The target is a xylose isomerase-like TIM barrel domain-containing protein from Candidatus Marsarchaeota group 2.

Target sequence: MDAPLTARCAVEFHLLGRGSWTKRVCALAWARFWKSFGRASDPSGSRGGVRIAVEPLCRYDTHLINTVDQGVELIQQIEHENVGLLLDTFHMNIEEKSLGDAVKRAGDLLFHLQVCENDRGPPGSGHINWDELALSLSHTNYDGWISLESFTPYFEGFSEMMHSFRPLAKTQDEFARSSLNYLKEKFLTRA

Starting nanobody, numbered sequentially along the chain: DVQLVESGGGVVQPGGSLRLSCVASGYDFSGYIFGWYRQAPGKEREKVAHITVSSTELYADSAKGRFTISRDESKNTVYLQMNSLRPEDTAAYYCRARYYSSRDSYWGQGTLVTVSS

Co-folded model of the target and the binder:
């Protein structure tokens, strides 16, 4: 129970562009990063290509930005076309009353959707309402990526870092194959 | 489409007050973020204040303590109360609306505020 206070005050964001990069920074590092990025990332597009996607995290990972509405308010205060949201169904399952309503509330600010089941298992293997989520997403203008996030414990130390302490599929290949098939059924056939 | 019509600008002496109004027409007023921006001759447009859908008020440093943004949903109107006006507040003032989850902005035509003796 002795996680550092700074670990719970982190803002997580992702750099989207020519390669996807993930950063998790404390509040102090976020302020310094944003100052540097804001000066380098001209809204007129002179720097091109790189976007920031802020990810709301569940209450166990941060105290700063937990919900889509908190994320939307931050993005709208920033007023930068290259800053938006990444939504992760694991975190939304804890913090949102409806995942479908949450993606609709994100609206034009949604840059990226990461998916996994409620326990980080394959989509469809748990209790997340994927039908509602897919339907709600189809009512938005979202045309970005839907990426699968897997935390299967295949090497020493990973489980403690990511809180992934049991196998969620027989193999990584089976996890990926079953997840891809399920996601195609739910998201592509509705579009 | 949202249409915005500003009013309330004029000529006022330093230390005086003005209240700007922005009447919004169109869709759901309560889902919009509203802001006041200004542009002095030869300068870039700058934010003065905005008010969120939850009625949180945010101000530029130059406006804090002197200006108050507010909204009246019954009249579909956003106000900017400007007190203790200074010559450097002279500018065209513009109302901006943005649906809270949208990047698209609607702008009014502006209302001129002149602060001079």
């Amino acid at each position: 129970m002795d996680a550092p206070l700074t670990a719970r005050c982190a803002v997580e964001f992702h750099l989207l562009g020519r390669g996807s990069w993930t950063k998790r920074v404390c509040a102090l590092a976020w302020a310094r990063f944003w100052k540097s990025f804001g000066r380098a990332s001209d809204p007129s597009g002179s720097r091109g290509g790189v976007r920031i996607a802020v990810e709301p995290l569940c209450r166990y990972d941060t105290h700063l930005i937990n919900t889509v509405d908190q994320g939307v308010e931050l993005i709208q205060q920033i007023e930068h076309e290259n800053v938006g949201l990444l939504l992760d169904t694991f975190h939304m399952n804890i913090e949102e009353k409806s995942l479908g309503d949450a993606v609709k509330r994100a609206g034009d600010l949604l840059f990226h959707l990461q998916v996994c089941e409620n326990d980080r298992g394959p989509p469809g293997s748990g209790h997340i309402n994927w039908d509602e989520l897919a339907l709600s997403l189809s009512h938005t203008n979202y045309d970005g990526w839907i990426s699968l996030e897997s935390f299967t414990p295949y090497f020493e130390g990973f489980s403690e870092m990511m809180h992934s302490f049991r196998p969620l599929a027989k193999t990584q290949d089976e996890f990926a194959r079953s997840s891809l098939n399920y996601l195609k059924e739910k998201f592509l056939t509705r579009a | 489409d949202v249409q915005l019509v500003e009013s309330g600008g004029g000529v006022v002496q330093p230390g005086g007050s003005l209240r700007l109004s922005c009447v919004a027409s169109g869709y759901d007023f309560s889902g919009y973020i509203f802001g006041w921006y200004r542009q002095a001759p030869g300068k870039e447009r700058e934010k003065v204040a905005h008010i969120t859908v939850s009625s949180t008020e945010l101000y530029a440093d130059s406006a804090k303590g002197r200006f108050t943004i507010s909204r009246d949903e019954s009249k579909n109107t956003v106000y900017l109360q400007m007190n203790s006006l200074r010559p450097e507040d002279t500018a065209a003032y513009y109302c901006r609306a943005r649906y809270y989850s949208s990047r698209d902005s609607y702008w009014g035509q502006g209302t001129l505020v002149t602060v001079s003796s």

Every structure and binding effect here is a computed estimate, plausible at best, and none has been measured.

The first mutant, L58V in CDR2, is expected to be a much stronger binder. Both side chains rest against target Q77, but the contacts around them shift. Binder H50 gains a hydrogen bond to the backbone of target Q76 and packs against target E79, while binder T52 settles onto Q76. Binder Y37 and K47 let go of E79, and binder Y100 loses its backbone bond to Q76. The shorter, beta-branched valine may let CDR2 sit better on the target helix. This mutant becomes the template.

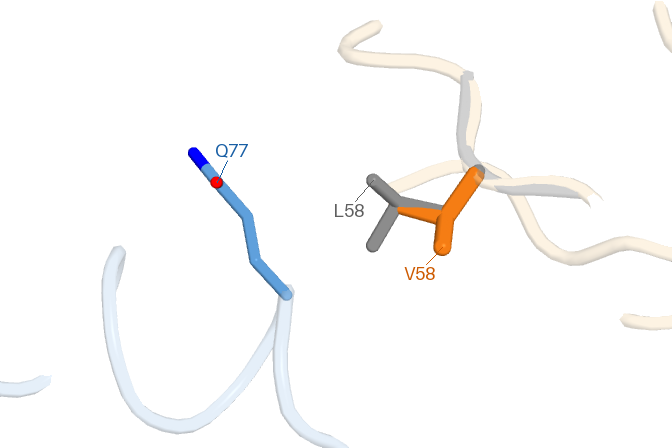
L58V beside target Q77, with the old binder laid onto the new pose; the old side chain is gray, the new one orange and target residues blue. Dashes in these pictures mark polar contacts in a single prediction; the text counts only contacts that most of the models share.

T52S/V58I/R98P/R103L is expected to hurt badly. No reliable pose emerges, so only the old contacts offer clues. In the template, T52 touches target Q76 and Q77, V58 touches Q77, R98 forms a salt bridge with target E79, and R103 lies against target F111. Proline cannot make that salt bridge and may also distort CDR3, but no single replacement can be blamed. The template stays.

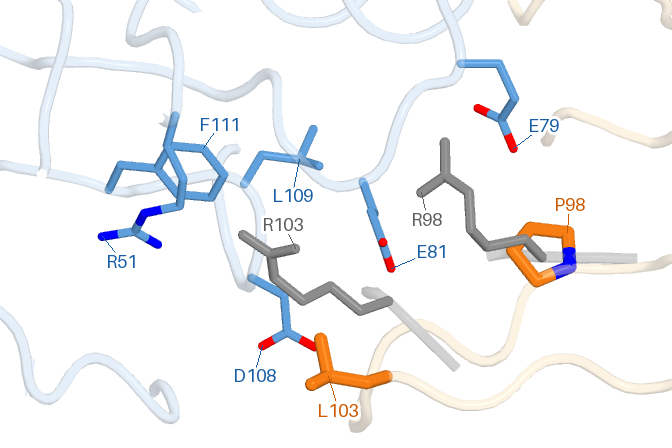
R103L and R98P laid onto the template's pose, near target E79, E81, D108, L109 and F111.

With V53T in CDR2, the nanobody is expected to be a stronger binder. Threonine has nearly the shape of valine and keeps both the packing and the backbone hydrogen bond with target Q76. Its hydroxyl adds a bond to the same glutamine, which probably explains the gain. V53T joins the template.

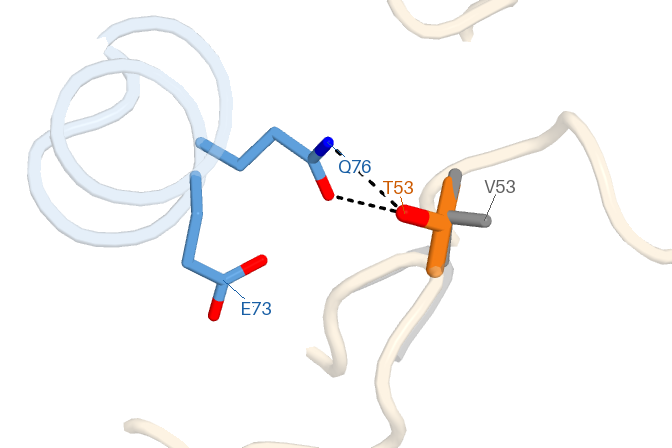
V53T with target E73 and Q76.

Next, T53Y/T56S/S101H/R103K is expected to be a much weaker binder. Tyrosine 53 reaches target V72 but gives up the side-chain bond to target Q76. Serine 56 still bonds to target E73 but, lacking a methyl group, no longer touches Q77. In CDR3, histidine 101 rests on target G107 and L109 without the old backbone pairing with D108, and lysine 103 holds none of the arginine's contacts. Binder Y100 picks up target Q76 and R105, apparently too little to compensate. The mutant is dropped.

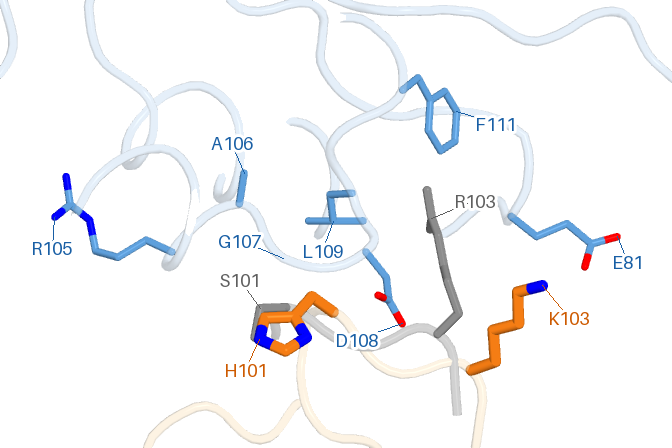
S101H and R103K near target E81, G107, D108, L109 and F111.

I33V/S54L/S101N/D104R is expected to help. Valine 33 in CDR1 keeps the contact with target Q76, and leucine 54 trades a hydrogen bond to target E73 for packing against it. Asparagine 101 retains the backbone pairing with target D108, touches G107 and adds bonds to the backbone of target K104 and R105, where an amide is well suited to meet exposed carbonyls. Position 104 has no lasting contact before or after, and binder R103 loses its backbone bond to D108. The asparagine is a plausible source of the gain, though it is not tested alone. All four replacements enter the template.

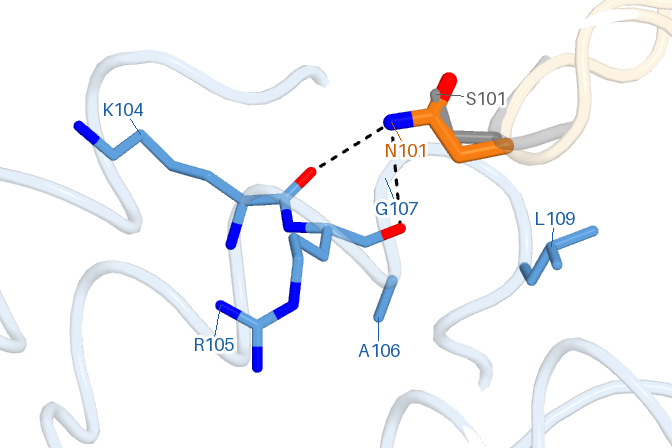
S101N beside target K104, R105, A106, G107 and L109.

S55R is expected to make little difference. Neither side chain at this CDR2 position engages the target consistently, so the added charge seems to have no partner. The template keeps serine.

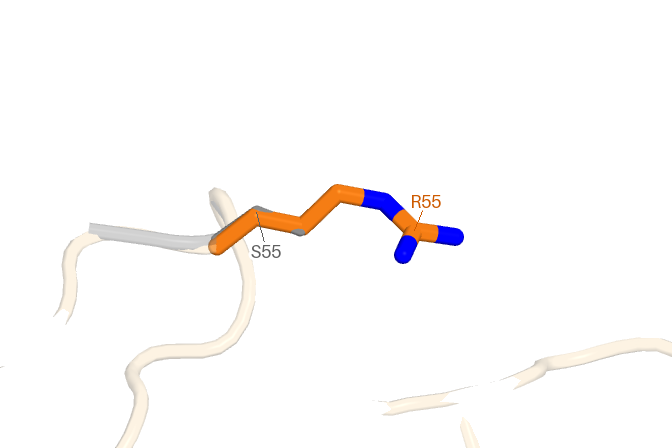
S55R, with no target residue close enough to be drawn.

For D28T/S55G/R98E/R104N, the expectation is a weaker binder. Binder positions 28, 55 and 104 lack stable target contacts either way. R98E removes the salt bridge to target E79 and swaps in a like charge, making it the most likely cause. Framework residues Y37 and K47 return to E79, while binder R103 slips off target F111. The template is unchanged.

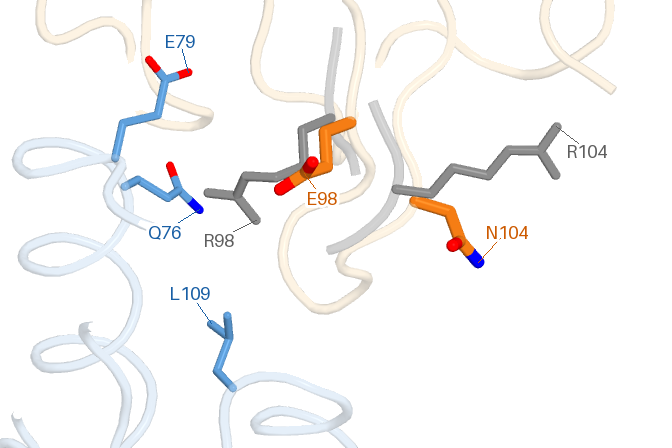
R98E and R104N with target Q76, E79 and L109.

H50Y/T56S/R98S/R103F is expected to hurt. Tyrosine 50 packs against target Q77 and E79 and keeps the bond to the Q77 backbone, but loses the one to Q76. Serine 56 again gives up Q77, and serine 98 has no hold on E79. Phenylalanine 103 covers target E81, L109 and F111 as arginine did, but its ring cannot bond to the backbone of target H80 and V83. The lost polar contacts may together account for the result, and the mutant is set aside.

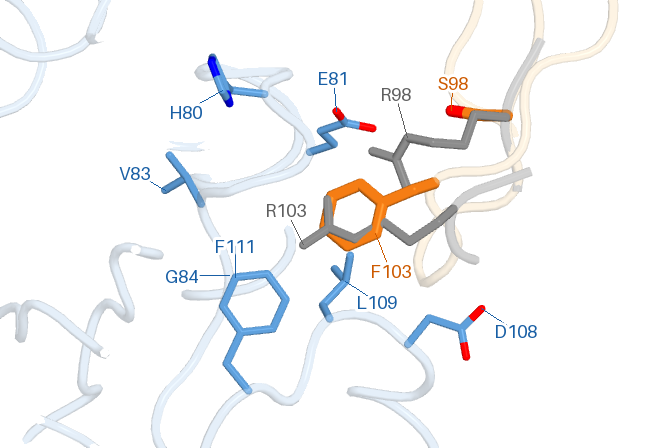
R103F and R98S near target H80, E81, V83, L109 and F111.

The single replacement T52Q is expected to give a weaker binder. Glutamine still bonds to target E73 and touches Q76 and Q77, and it also reaches the backbone of E73 and Q77. However, its own packing on E73 goes, binder H50 trades its bond to the Q77 backbone for packing, and binder T56 leaves Q77. Binder Y37 regains target E79. The longer side chain may disturb its CDR2 neighbours more than its new bonds repay. Threonine stays.

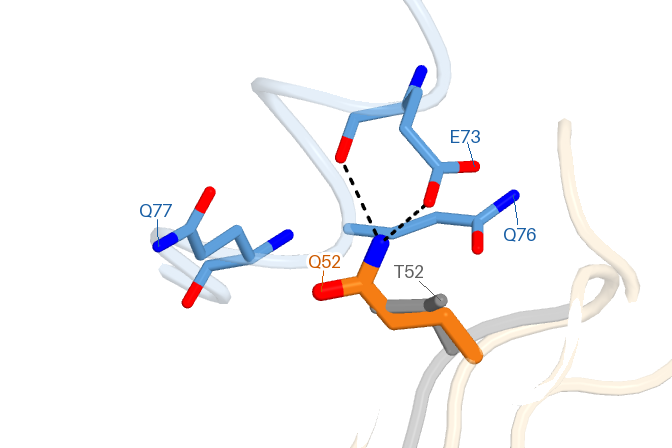
T52Q with target E73, Q76 and Q77.

L54G/V58I/R104N/S105V is expected to leave binding about the same. Glycine 54 exchanges packing on target E73 for a backbone hydrogen bond, and isoleucine 58, beta-branched like valine, still meets target Q77. Binder positions 104 and 105 remain unengaged, and binder R96 adds packing on target E79. The contacts are largely preserved or exchanged, and the template stands.

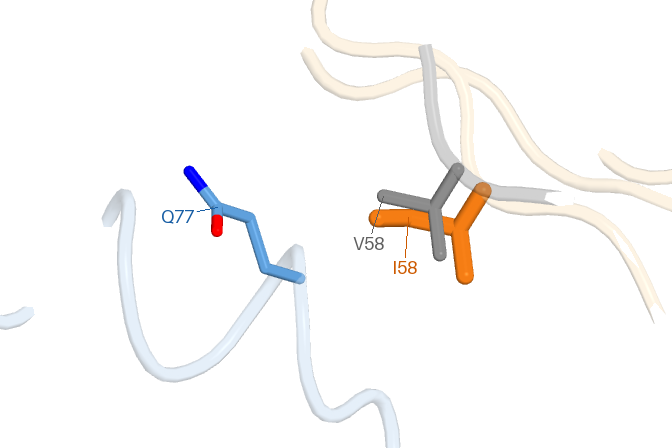
V58I beside target Q77.

Little change is expected from R98H. The salt bridge with target E79 gives way to a hydrogen bond and packing, while binder R103 leaves target F111 and regains a backbone bond to D108. A polar partner for E79 therefore seems sufficient here, even without a full positive charge. The template retains arginine.

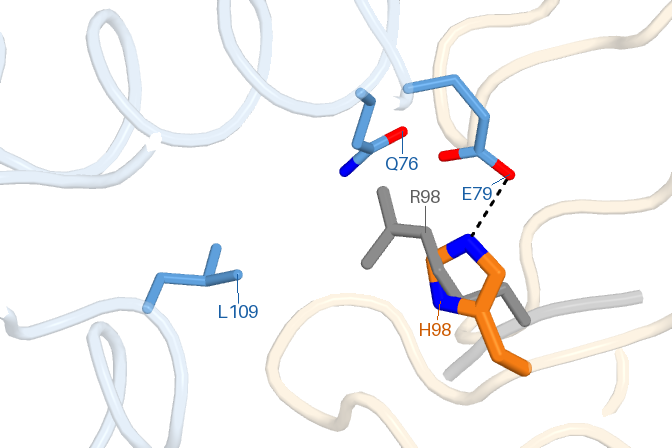
R98H with target Q76, E79 and L109.

L54V/T56I/R98K/N101K is expected to hurt considerably. Valine 54 only grazes target E73, and isoleucine 56 packs on E73 and Q77 but has no hydroxyl for the carboxylate. Lysine 98 preserves the salt bridge to target E79. Lysine 101 keeps its bonds to target K104 and D108, but merely packs against R105, bringing positive charges together. Binder R103 also loses target V83, L109 and F111. Both CDR2 and CDR3 appear to suffer, and the mutant is not kept.

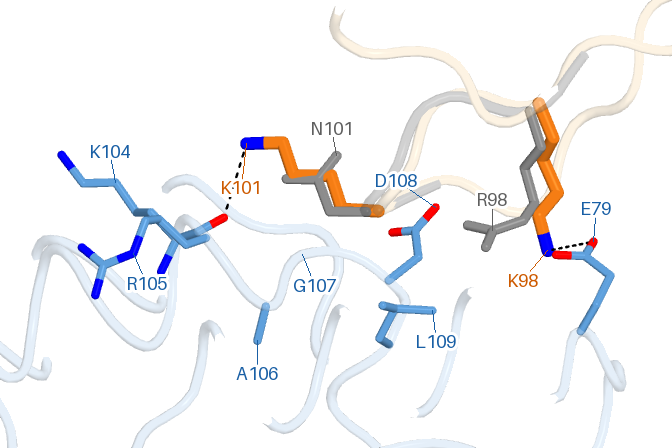
N101K and R98K near target E79, K104, R105, G107 and D108.

V33P/Y100F/S102D/R103L is expected to be a far weaker binder. The complex cannot be placed with confidence, so the new contacts are unknown. In the template, V33 touches target Q76, Y100 touches target V72, S102 brushes target D108, and R103 spans the patch around target L109. Proline could strain CDR1 and aspartate could repel D108, but these are guesses. The template remains.

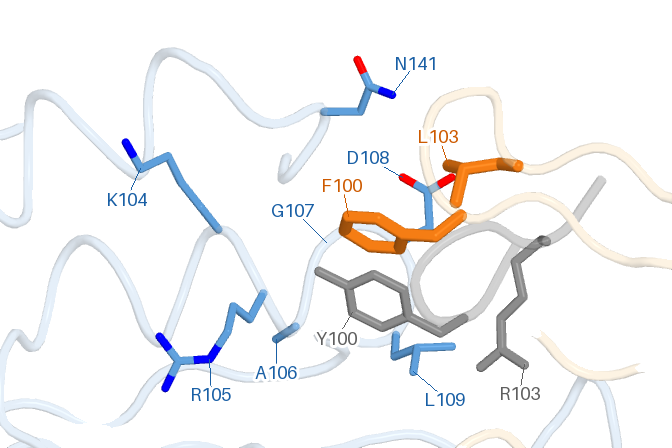
R103L and Y100F laid onto the template's pose, near target R105, G107, D108 and L109.

H50N is expected to be roughly neutral. Asparagine keeps the bond to the backbone of target Q76 but loses Q77 and E79. Binder K47 reaches the backbone of target I78 and binder R96 packs on E79, which may compensate. Binder R103 loses target E81, V83 and L109 and approaches the like charge of target R51. Histidine stays in the template.

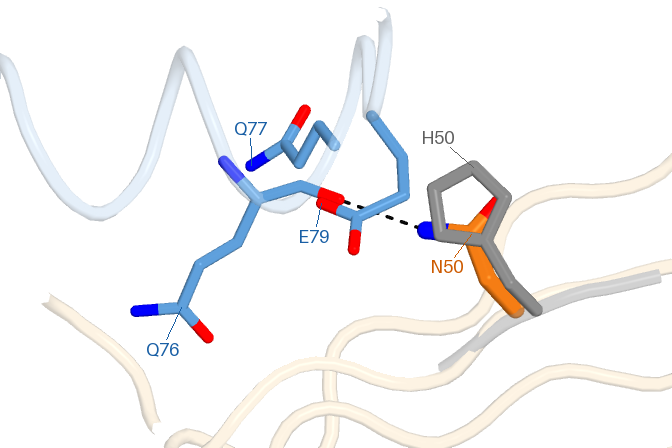
H50N with target Q76, Q77 and E79.

R103T is expected neither to help nor to hurt appreciably. Arginine's bonds to the backbone of target H80 and V83 disappear, along with its packing on E81, L109 and F111. Threonine only touches target D108 and bonds to it through its own backbone. The contacts do not explain so small an effect, but the result cautions against blaming position 103 for the earlier combined losses. The template is left as it is.

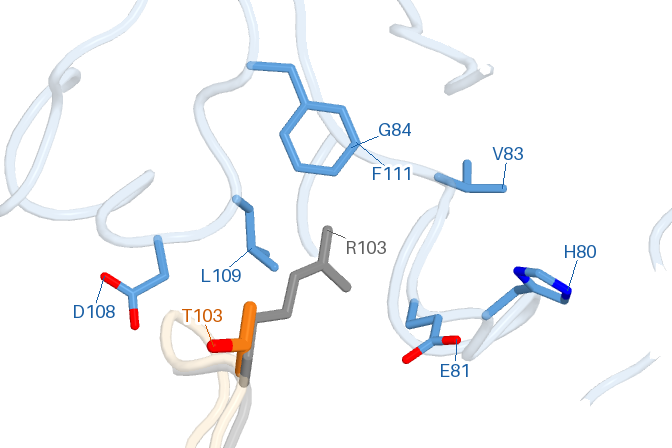
R103T near target H80, E81, V83, D108, L109 and F111.

The best design carries I33V/V53T/S54L/L58V/S101N/D104R. It has a confidently modelled interface and is expected to be a much stronger binder than the starting nanobody.

Final sequence: DVQLVESGGGVVQPGGSLRLSCVASGYDFSGYVFGWYRQAPGKEREKVAHITTLSTEVYADSAKGRFTISRDESKNTVYLQMNSLRPEDTAAYYCRARYYNSRRSYWGQGTLVTVSS

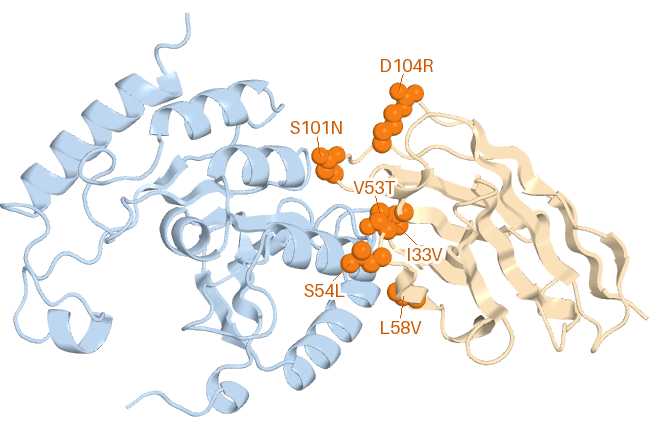
The final complex, with the target pale blue, the binder pale orange and side chains that differ from the start as orange spheres.

Against this target, the predictions favor compact side chains along the helix bearing E73, Q76 and Q77. The clearest support is for binder V58 against Q77, T53 bonding to Q76, and threonine rather than glutamine at 52. Binder T56 supplies both a hydroxyl for E73 and a methyl for Q77, while histidine or asparagine at 50 can bond to the helix backbone. Binder V33 and Y100 add packing on target Q76 and V72.

Target E79 is met by binder R96 and by arginine or histidine at 98. Binder N101 suits the target backbone from K104 to D108, although its benefit is seen only in combination. Position 103 accepts arginine or threonine, and position 55 serine or arginine. The predictions discourage mutants that take away the partner for E79 at 98, lose the hydroxyl or methyl at 56, put bulkier residues at 53 or 101, or place proline at 33 or 98, though each of these warnings rests on replacements made together with others.